The target is a DUF2288 domain-containing protein from Gammaproteobacteria: MTIDNDDTLSIHDKINRETARIPWAELATHFAAGHLITVSSELDLIDVAQALAKDNTAHFQAWIGSGQVMSTSDSQAIEWQADNKELWAVVIKPWILVQPVK

Our starting antibody Fv, with its heavy chain (HC) and light chain (LC) each numbered sequentially, is: VH: QVHLEESGGGLVKPGGSLRLSCVASGFTFSYYTMSWIRQAPGKGLEWLSYIRSTGTPKSNADSMKGRFTISRDNARSSLYLQVHSLRVEDTAVYYCARGKVDISTLALYLDHWGQGTLVTVSS VL: QSALTQPPSASGTPGQRVTISCSGSSSKMGGYYIHWYQQLPGTAPKLLIYSNNSRPSGVPDRFSGSRSGTSASLAISGLRSEDEADYYCAATEGLSPITVFGTGTKVTVL

Predicted structure:
Amino acid sequence: MTIDNDDTLSIHDKINRETARIPWAELATHFAAGHLITVSSELDLIDVAQALAKDNTAHFQAWIGSGQVMSTSDSQAIEWQADNKELWAVVIKPWILVQPVK
Amino acid sequence: QVHLEESGGGLVKPGGSLRLSCVASGFTFSYYTMSWIRQAPGKGLEWLSYIRSTGTPKSNADSMKGRFTISRDNARSSLYLQVHSLRVEDTAVYYCARGKVDISTLALYLDHWGQGTLVTVSS
Amino acid sequence: QSALTQPPSASGTPGQRVTISCSGSSSKMGGYYIHWYQQLPGTAPKLLIYSNNSRPSGVPDRFSGSRSGTSASLAISGLRSEDEADYYCAATEGLSPITVFGTGTKVTVL
């Protein structure tokens, strides 16, 4: 791994650099393992990932309470597999947070 | 201190209706999914329904059979269960409970329960 | 709703260890968690264990939870007369608020 100026980047910027556009086929095994989390299009995927990385329970409680963040459902998986949907994905181990590409 | 208090139970004849209420205090009510659970005398716990903070519900169709409607009023920190066309088998203690996230496992569980309100359906 | 299976009863003398099993159908790997509730006579259920083995503040460490595959267990060590209650396991799948309760176990202290 080539090391650049990672020490000068905020956590938000590091997560943003590591966000990837991934087709469903590469995420399916992680869904089967129960590690895929869907983030509503109303939220900034990076903000959610940062909150998870920092164990920010209050924000997660509110997002879960409203349904803006949820475990990726079987119906979503069926839909996304049919088209091999491209998703924005961020890894906060062991979780993968995903948001559909517009 | 988290507190949930149910009310609105009572003795009702078959075919009657009741509106159960659950008033919350000691936490930000609008952050939480809320659930109704019931327990018939001498029986186990039966999940009935949940409602998200947006008002989006999900119900156990086998238990509620279209006769029960869950709702909430976030401004009043209140959860409701409207029960219609009551039958003897609906006799139970009705509990409200709040859904808490465990961020380390990303699991949801019922961390606080009210004391319950008894609904007795008898002619 | 399909319930998780628990033994209907368990008993022990003061100081003994009692275990309660909880079993059910498989769910997705990695997203299925067991919680335990204690219901003392005439009272509401109270959270005892969450996320398989986590103990909330105020619950004594003589209560412990474990999970292996599709089975879970609650252990009560150093049994006391105040532990006489009904115990329910419950399952949730990930962040879904849908809760499946076990059939319940009555613990009697002899």

All the structures and binding outcomes here are computed, and none has been measured.

## Trial 1

We begin with HC Ser104Asn, HC Leu108Arg, LC Gly30Ser and LC Leu95Ile. The first three original residues only graze the target, while LC Leu95 rests against target Ile64 and Met70 and makes a backbone hydrogen bond to Ser71.

This variant is predicted to lose much of its affinity. It has no reliable bound structure, so we cannot single out a cause.

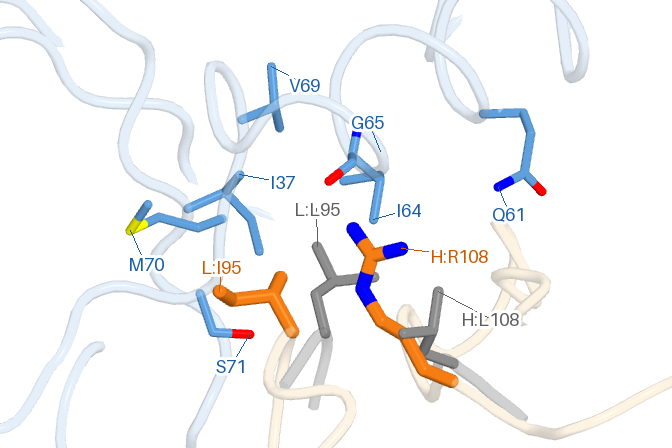
LC Leu95Ile and HC Leu108Arg are laid onto the earlier pose, old side chains gray and new ones orange, with target residues including Ile64 and Met70 in blue. Throughout, dashed lines are the polar contacts of just the one model drawn; the text counts only contacts that most of the models share.

## Trial 2

Back on the starting design, we combine LC Leu95Ile with HC Tyr32Trp, Lys100Leu and Leu106Thr. HC Tyr32 leans on target Gln61, which HC Lys100 just brushes. HC Leu106 sits among target Ile37, Leu52, Phe60 and Trp95.

The variant is modelled as a severely compromised binder, with no dependable placement. Small, polar threonine may suit that hydrophobic patch poorly, but its effect is not isolated.

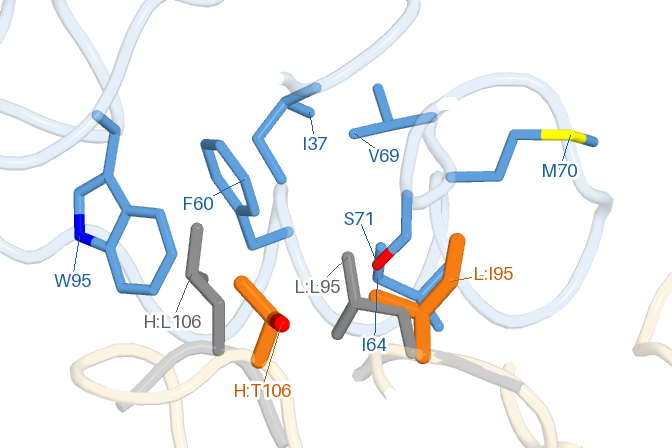
LC Leu95Ile and HC Leu106Thr are laid onto the earlier pose near target Phe60, Met70 and Trp95.

## Trial 3

Now take LC Leu95Ile alone, in the third light-chain loop, beside target Ile64, Met70 and Ser71.

Carrying it, the binder is expected to form a far weaker interaction than the best design so far. No convincing complex emerges. Isoleucine is just as hydrophobic but branches nearer the backbone, so shape probably matters here. This swap could by itself account for both earlier losses.

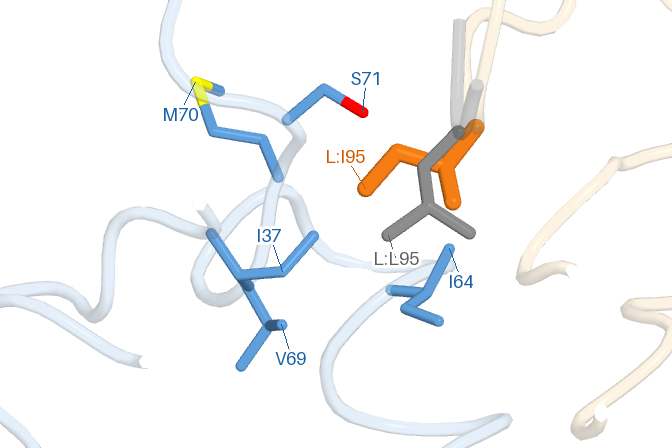
LC Leu95Ile appears with target Ile64, Met70 and Ser71.

## Trial 4

Next door, LC Gly94Asp replaces a glycine that scarcely reaches target Ser71.

The variant is predicted to bind far less strongly, and its position on the target is uncertain. Glycine allows unusual backbone angles, so adding a side chain may distort the loop that presents LC Leu95.

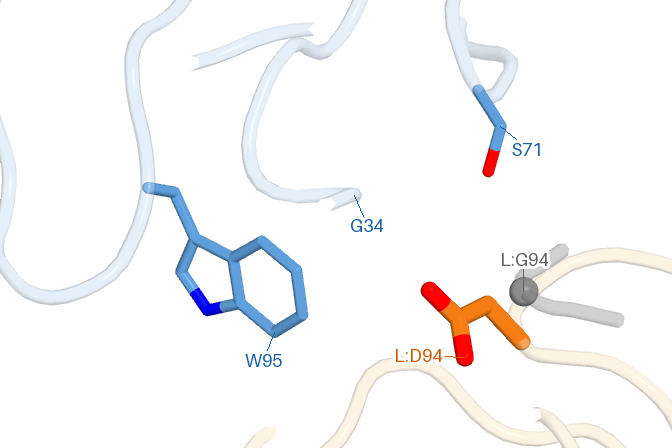
LC Gly94Asp appears with target Gly34, Ser71 and Trp95.

## Trial 5

LC Leu95Arg puts a long, charged side chain where leucine meets target Ile64 and Met70.

Predicted affinity falls sharply, and no trustworthy pose remains. As with isoleucine, the likely problem is losing leucine's fit, here with the added cost of a charge against nonpolar residues.

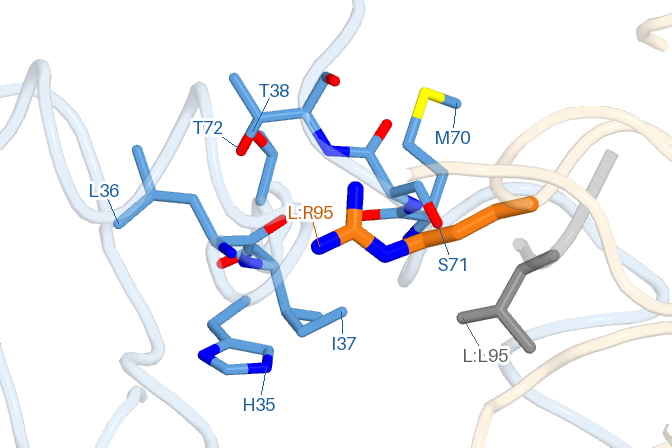
LC Leu95Arg is laid onto the earlier pose near target Ile37, Met70 and Ser71.

## Trial 6

Here we have HC Tyr31Val, Thr33Tyr, Val101Tyr and Leu106Phe. In that order, the old residues touch target Ala62, hydrogen-bond to the Gly65 backbone, contact Gln61 and Ile64, and occupy the patch around Phe60.

The variant behaves in the prediction as a much poorer binder, without a settled pose. Three new aromatic rings may crowd the interface, though we cannot separate their effects.

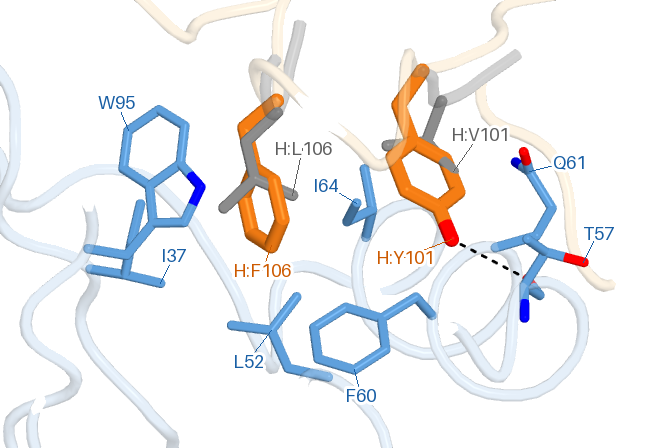
HC Leu106Phe and Val101Tyr appear with target Phe60, Gln61 and Ile64.

## Trial 7

HC Val101Arg and Ile103Ala come with LC Gly31Asp and Gly94Ile. HC Val101 lies against target Gln61 and Ile64, and HC Ile103 against target Leu52, Asp55, Asn56 and Phe60. Both glycines make only glancing contact.

With these swaps, the computed interaction is far weaker, and we get no reliable new contacts. Lost packing in the third heavy-chain loop could contribute, as could replacing LC Gly94.

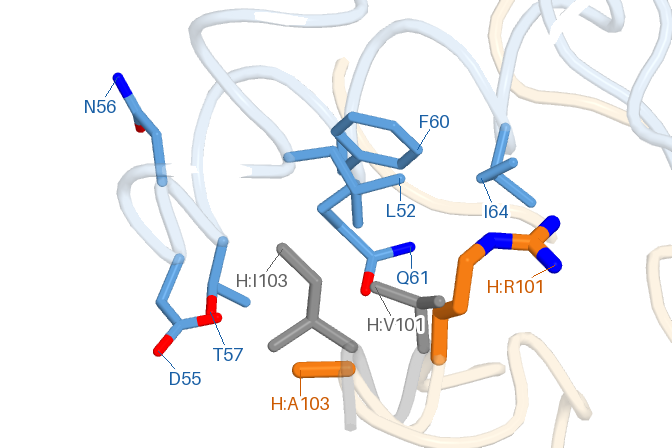
HC Ile103Ala and Val101Arg are laid onto the earlier pose near target Asp55, Phe60 and Gln61.

## Trial 8

HC Leu106Met changes the residue nestled among target Ile37, Leu52, Phe60 and Trp95.

This variant is predicted to bind more strongly than the best design so far, and we carry it forward. Methionine keeps the same partners, while HC Ile103 loses its packing against target Leu52. A flexible, nonpolar chain plausibly suits this patch, but the contacts do not explain the gain.

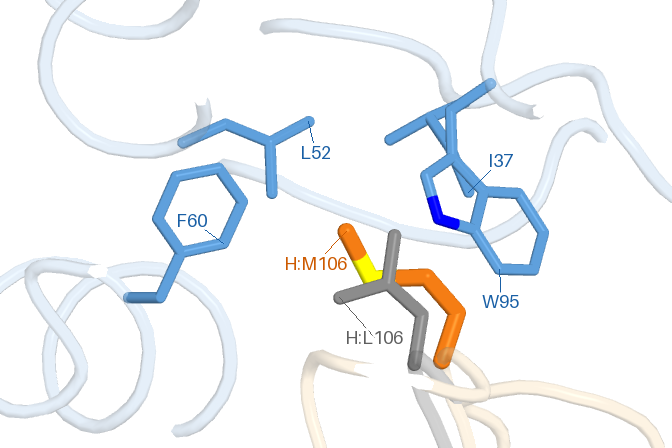
HC Leu106Met appears with target Ile37, Leu52, Phe60 and Trp95.

## Trial 9

HC Ile103Leu reshapes a side chain that now lies against target Asp55, Thr57 and Phe60.

The variant roughly keeps its predicted affinity, so isoleucine stays. Leucine reaches the same residues, suggesting that this site is less particular about branching than LC position 95.

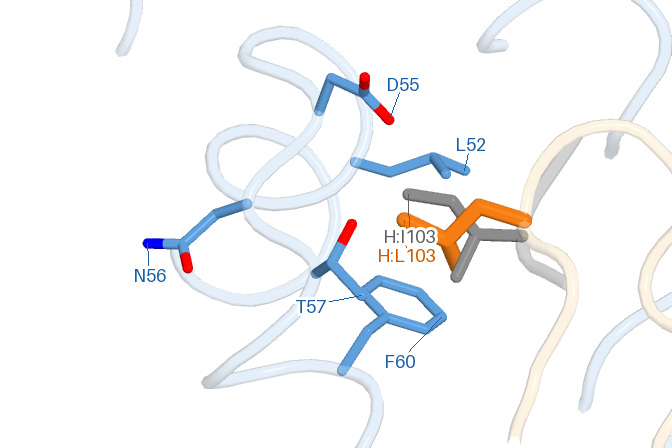
HC Ile103Leu appears with target Asp55, Thr57 and Phe60.

## Trial 10

In the second heavy-chain loop, HC Arg52Tyr replaces an arginine that hydrogen-bonds to the target's Ile64 backbone and lies along Ser66 and Gly67.

The variant is modelled as an improved binder and becomes the best design so far. Tyrosine keeps that packing without the hydrogen bond, and HC Thr33 trades its bond to target Gly65 for packing. A flat ring may suit this stretch of small residues better than a flexible, charged chain.

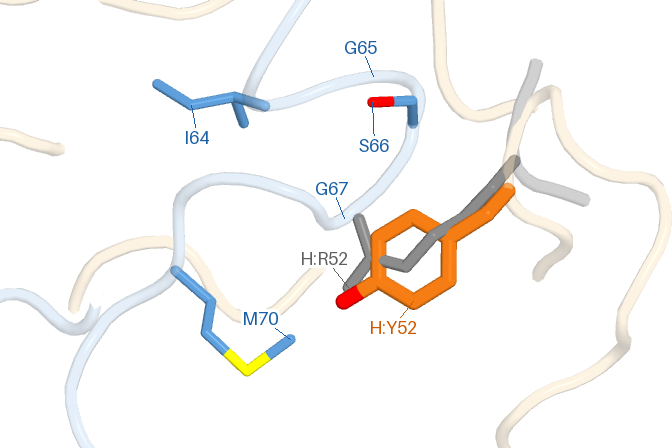
HC Arg52Tyr appears with target Ile64, Ser66 and Gly67.

## Trial 11

Next come HC Lys100Tyr, Ile103Asn and Thr105Phe, with LC Gly30Phe. HC Ile103 presses on target Asp55 and Phe60, while the other three only skim the surface.

Carrying these, the binder forms a weaker predicted interaction. HC Phe105 gains packing against target Leu52, Thr57 and Phe60, and LC Phe30 against target Ala33. However, HC Asn103 hardly makes contact, HC Met106 leaves target Ile37, and HC Tyr31 and Gly99 lose backbone hydrogen bonds to target Gln61. Those losses probably outweigh the additions.

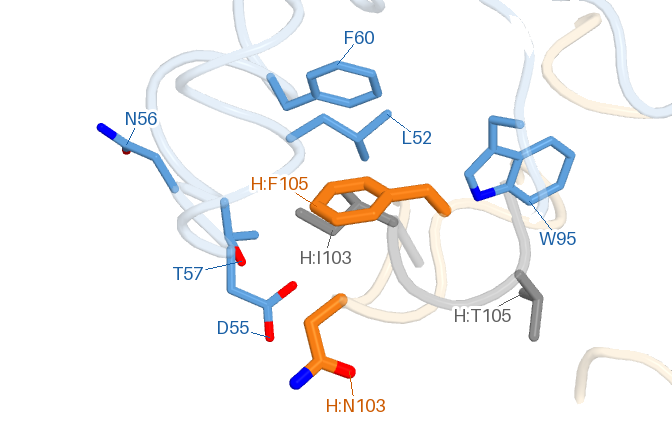
HC Ile103Asn and Thr105Phe appear with target Leu52, Asp55, Thr57 and Phe60.

## Trial 12

HC Tyr32Ser and Ile103Asp join LC Gly30Phe and Leu95Arg. On the target, the tyrosine meets Gln61, the isoleucine Asp55 and Phe60, and the leucine Ile64, Met70 and Ser71. The glycine grazes Ala33 and Gly34.

Binding is computed to be far less strong, with no credible pose. LC Leu95Arg was already damaging alone, and HC Asp103 may also repel target Asp55.

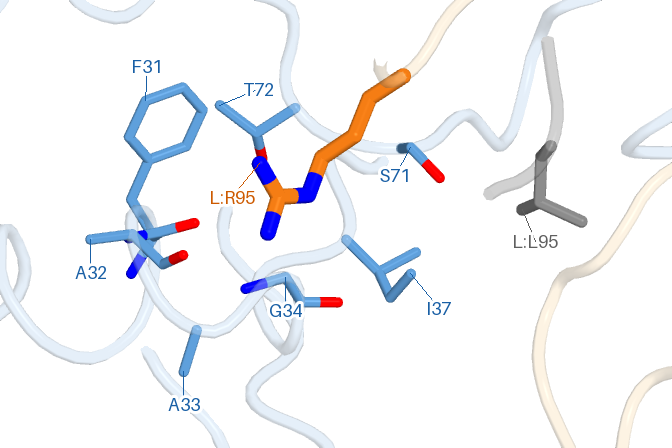
LC Leu95Arg is laid onto the earlier pose near target Ala33, Ile37 and Ser71.

## Trial 13

LC Gly94Leu adds a hydrophobic side chain where glycine brushes target Ser71.

The variant loses predicted affinity. The new leucine reaches target Trp95 and packing grows elsewhere, but LC Leu95 loses its backbone hydrogen bond to target Ser71, and LC Lys28 its salt bridge to target Asp74. Since aspartate also fared poorly, glycine may be what keeps this loop in position.

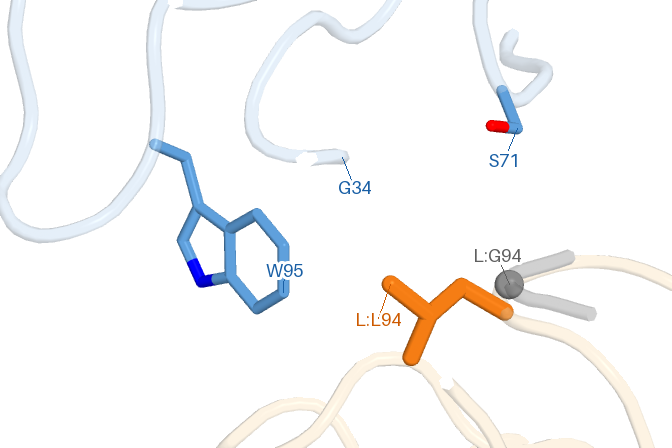
LC Gly94Leu appears with target Gly34, Ser71 and Trp95.

## Trial 14

HC Tyr31Asp, Tyr32Phe and Thr33Ile change first-loop residues that rest on target Ala62, Gln61 and Gly65, respectively. LC Gly31Arg accompanies them, replacing a glycine that skims target Ala33 and Gly34.

The variant behaves as a better binder in the prediction, and we keep all four swaps. The heavy-chain replacements preserve the old contacts, while LC Arg31 finds no steady partner. Nearby, HC Tyr52 now reaches target Met70, and HC Ser53 hydrogen-bonds to the target's Ser66 backbone. The second loop may be seated better, though no single swap can take the credit.

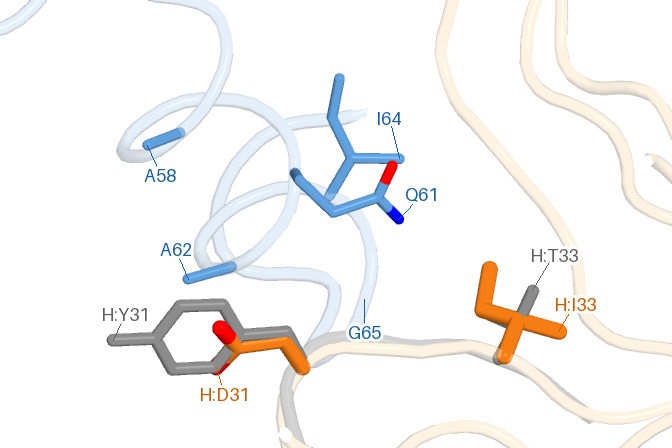
HC Tyr31Asp and Thr33Ile appear with target Gln61, Ala62 and Gly65.

## Trial 15

Now consider HC Asp31Tyr, Ile33Pro and Leu108Ala, with LC Leu95Phe. On the target, the aspartate meets Gln61 and Ala62, and the isoleucine Gly65. HC Leu108 grazes target Ile64, and LC Leu95 contacts target Ile64, Met70 and Ser71.

The resulting interaction is expected to be far weaker. LC Phe95 spreads onto target Ile37 and Val69 but lacks the Ser71 hydrogen bond. HC Tyr52 leaves target Met70, while target Gln61 loses its bond from HC Gly99 and its packing with HC Val101. Together, the swaps may shift the loops out of register.

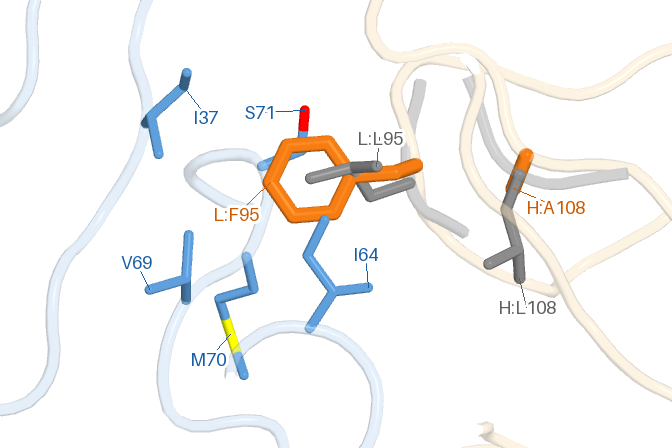
LC Leu95Phe and HC Leu108Ala appear with target Ile64, Met70 and Ser71.

## Trial 16

This set is HC Phe32His, Tyr52Ser, Lys100Gln and Val101His. HC Tyr52 covers target Ser66, Gly67 and Met70, and the others gather around target Gln61, the lysine only loosely.

The variant is predicted to bind much less strongly and cannot be placed with confidence. Trading packing residues for polar ones is a plausible cause, though no swap is isolated.

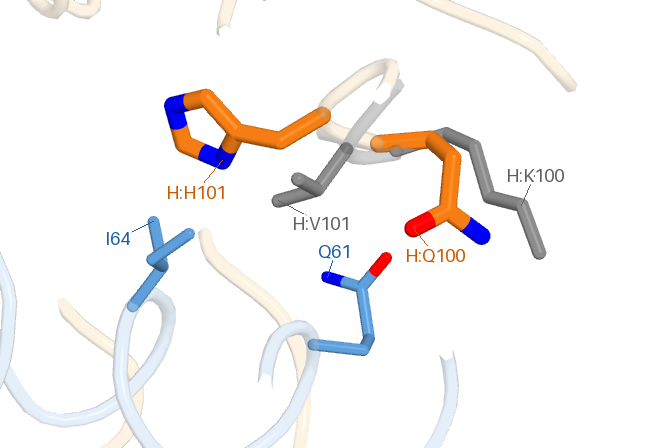
HC Val101His and Lys100Gln are laid onto the earlier pose near target Gln61 and Ile64.

## Trial 17

HC Met106Leu restores leucine where methionine contacts target Ile37, Leu52, Phe60 and Trp95.

Predicted affinity holds about level, so methionine stays. Leucine keeps those partners, and HC Ile103 regains target Leu52 and Asn56. Methionine's earlier advantage may therefore depend on the surrounding sequence.

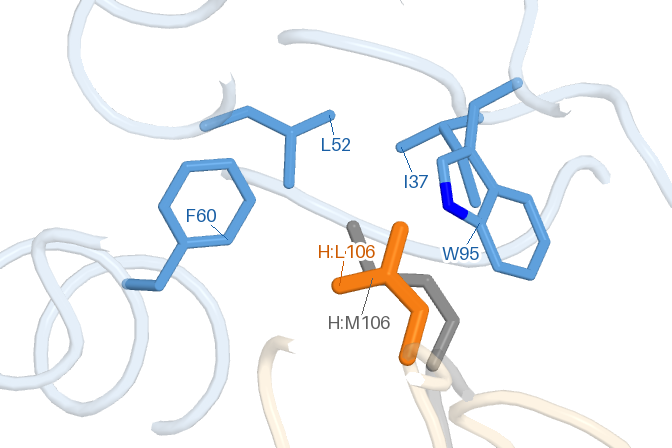
HC Met106Leu appears with target Ile37, Leu52, Phe60 and Trp95.

## Trial 18

HC Ile103Arg brings a positive charge to where isoleucine meets target Asp55, Thr57 and Phe60.

The variant is modelled as a poorer binder, even though arginine keeps those contacts and adds a salt bridge to target Asp55. The contacts do not explain the loss, but partly burying the charge may cost more than the bridge returns.

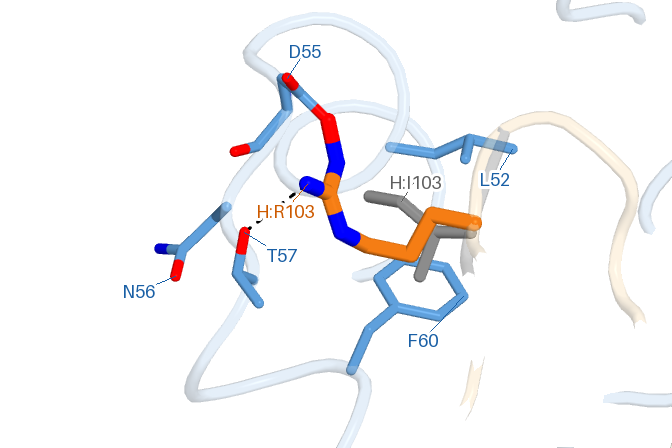
HC Ile103Arg appears with target Asp55, Thr57 and Phe60.

## What the predictions favor

The best design overall comes from trial 14. It carries HC Tyr31Asp, Tyr32Phe, Thr33Ile, Arg52Tyr and Leu106Met, plus LC Gly31Arg. Its interface is confidently modelled, and it is predicted to bind far better than the start.

Its sequence is: VH: QVHLEESGGGLVKPGGSLRLSCVASGFTFSDFIMSWIRQAPGKGLEWLSYIYSTGTPKSNADSMKGRFTISRDNARSSLYLQVHSLRVEDTAVYYCARGKVDISTMALYLDHWGQGTLVTVSS VL: QSALTQPPSASGTPGQRVTISCSGSSSKMGRYYIHWYQQLPGTAPKLLIYSNNSRPSGVPDRFSGSRSGTSASLAISGLRSEDEADYYCAATEGLSPITVFGTGTKVTVL

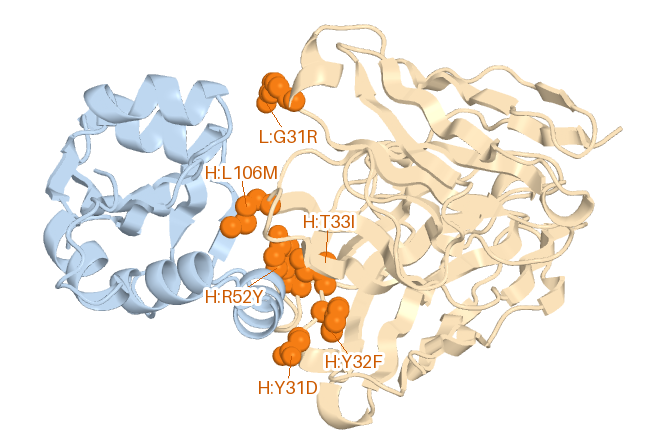
The final complex shows the target in pale blue and the binder in pale orange, with side chains that differ from the start as orange spheres.

So what does this target want? The predictions favor well-fitted aliphatic side chains on its hydrophobic surface: methionine or leucine at HC 106, isoleucine or leucine at HC 103, and leucine at LC 95 with glycine beside it at LC 94. They prefer tyrosine to arginine at HC 52, over target Ser66, Gly67 and Met70, and they favor aspartate, phenylalanine and isoleucine at HC 31 to 33, tested only as a group with LC Arg31.

They also favor preserving the backbone hydrogen bonds from HC Asp31, Gly99 and Val101 to target Gln61, from HC Ser53 to target Gly65, and from LC Leu95 to target Ser71. They argue against replacing LC Gly94 or Leu95, placing a charge at HC 103, or adding bulk that gains packing at the expense of those hydrogen bonds.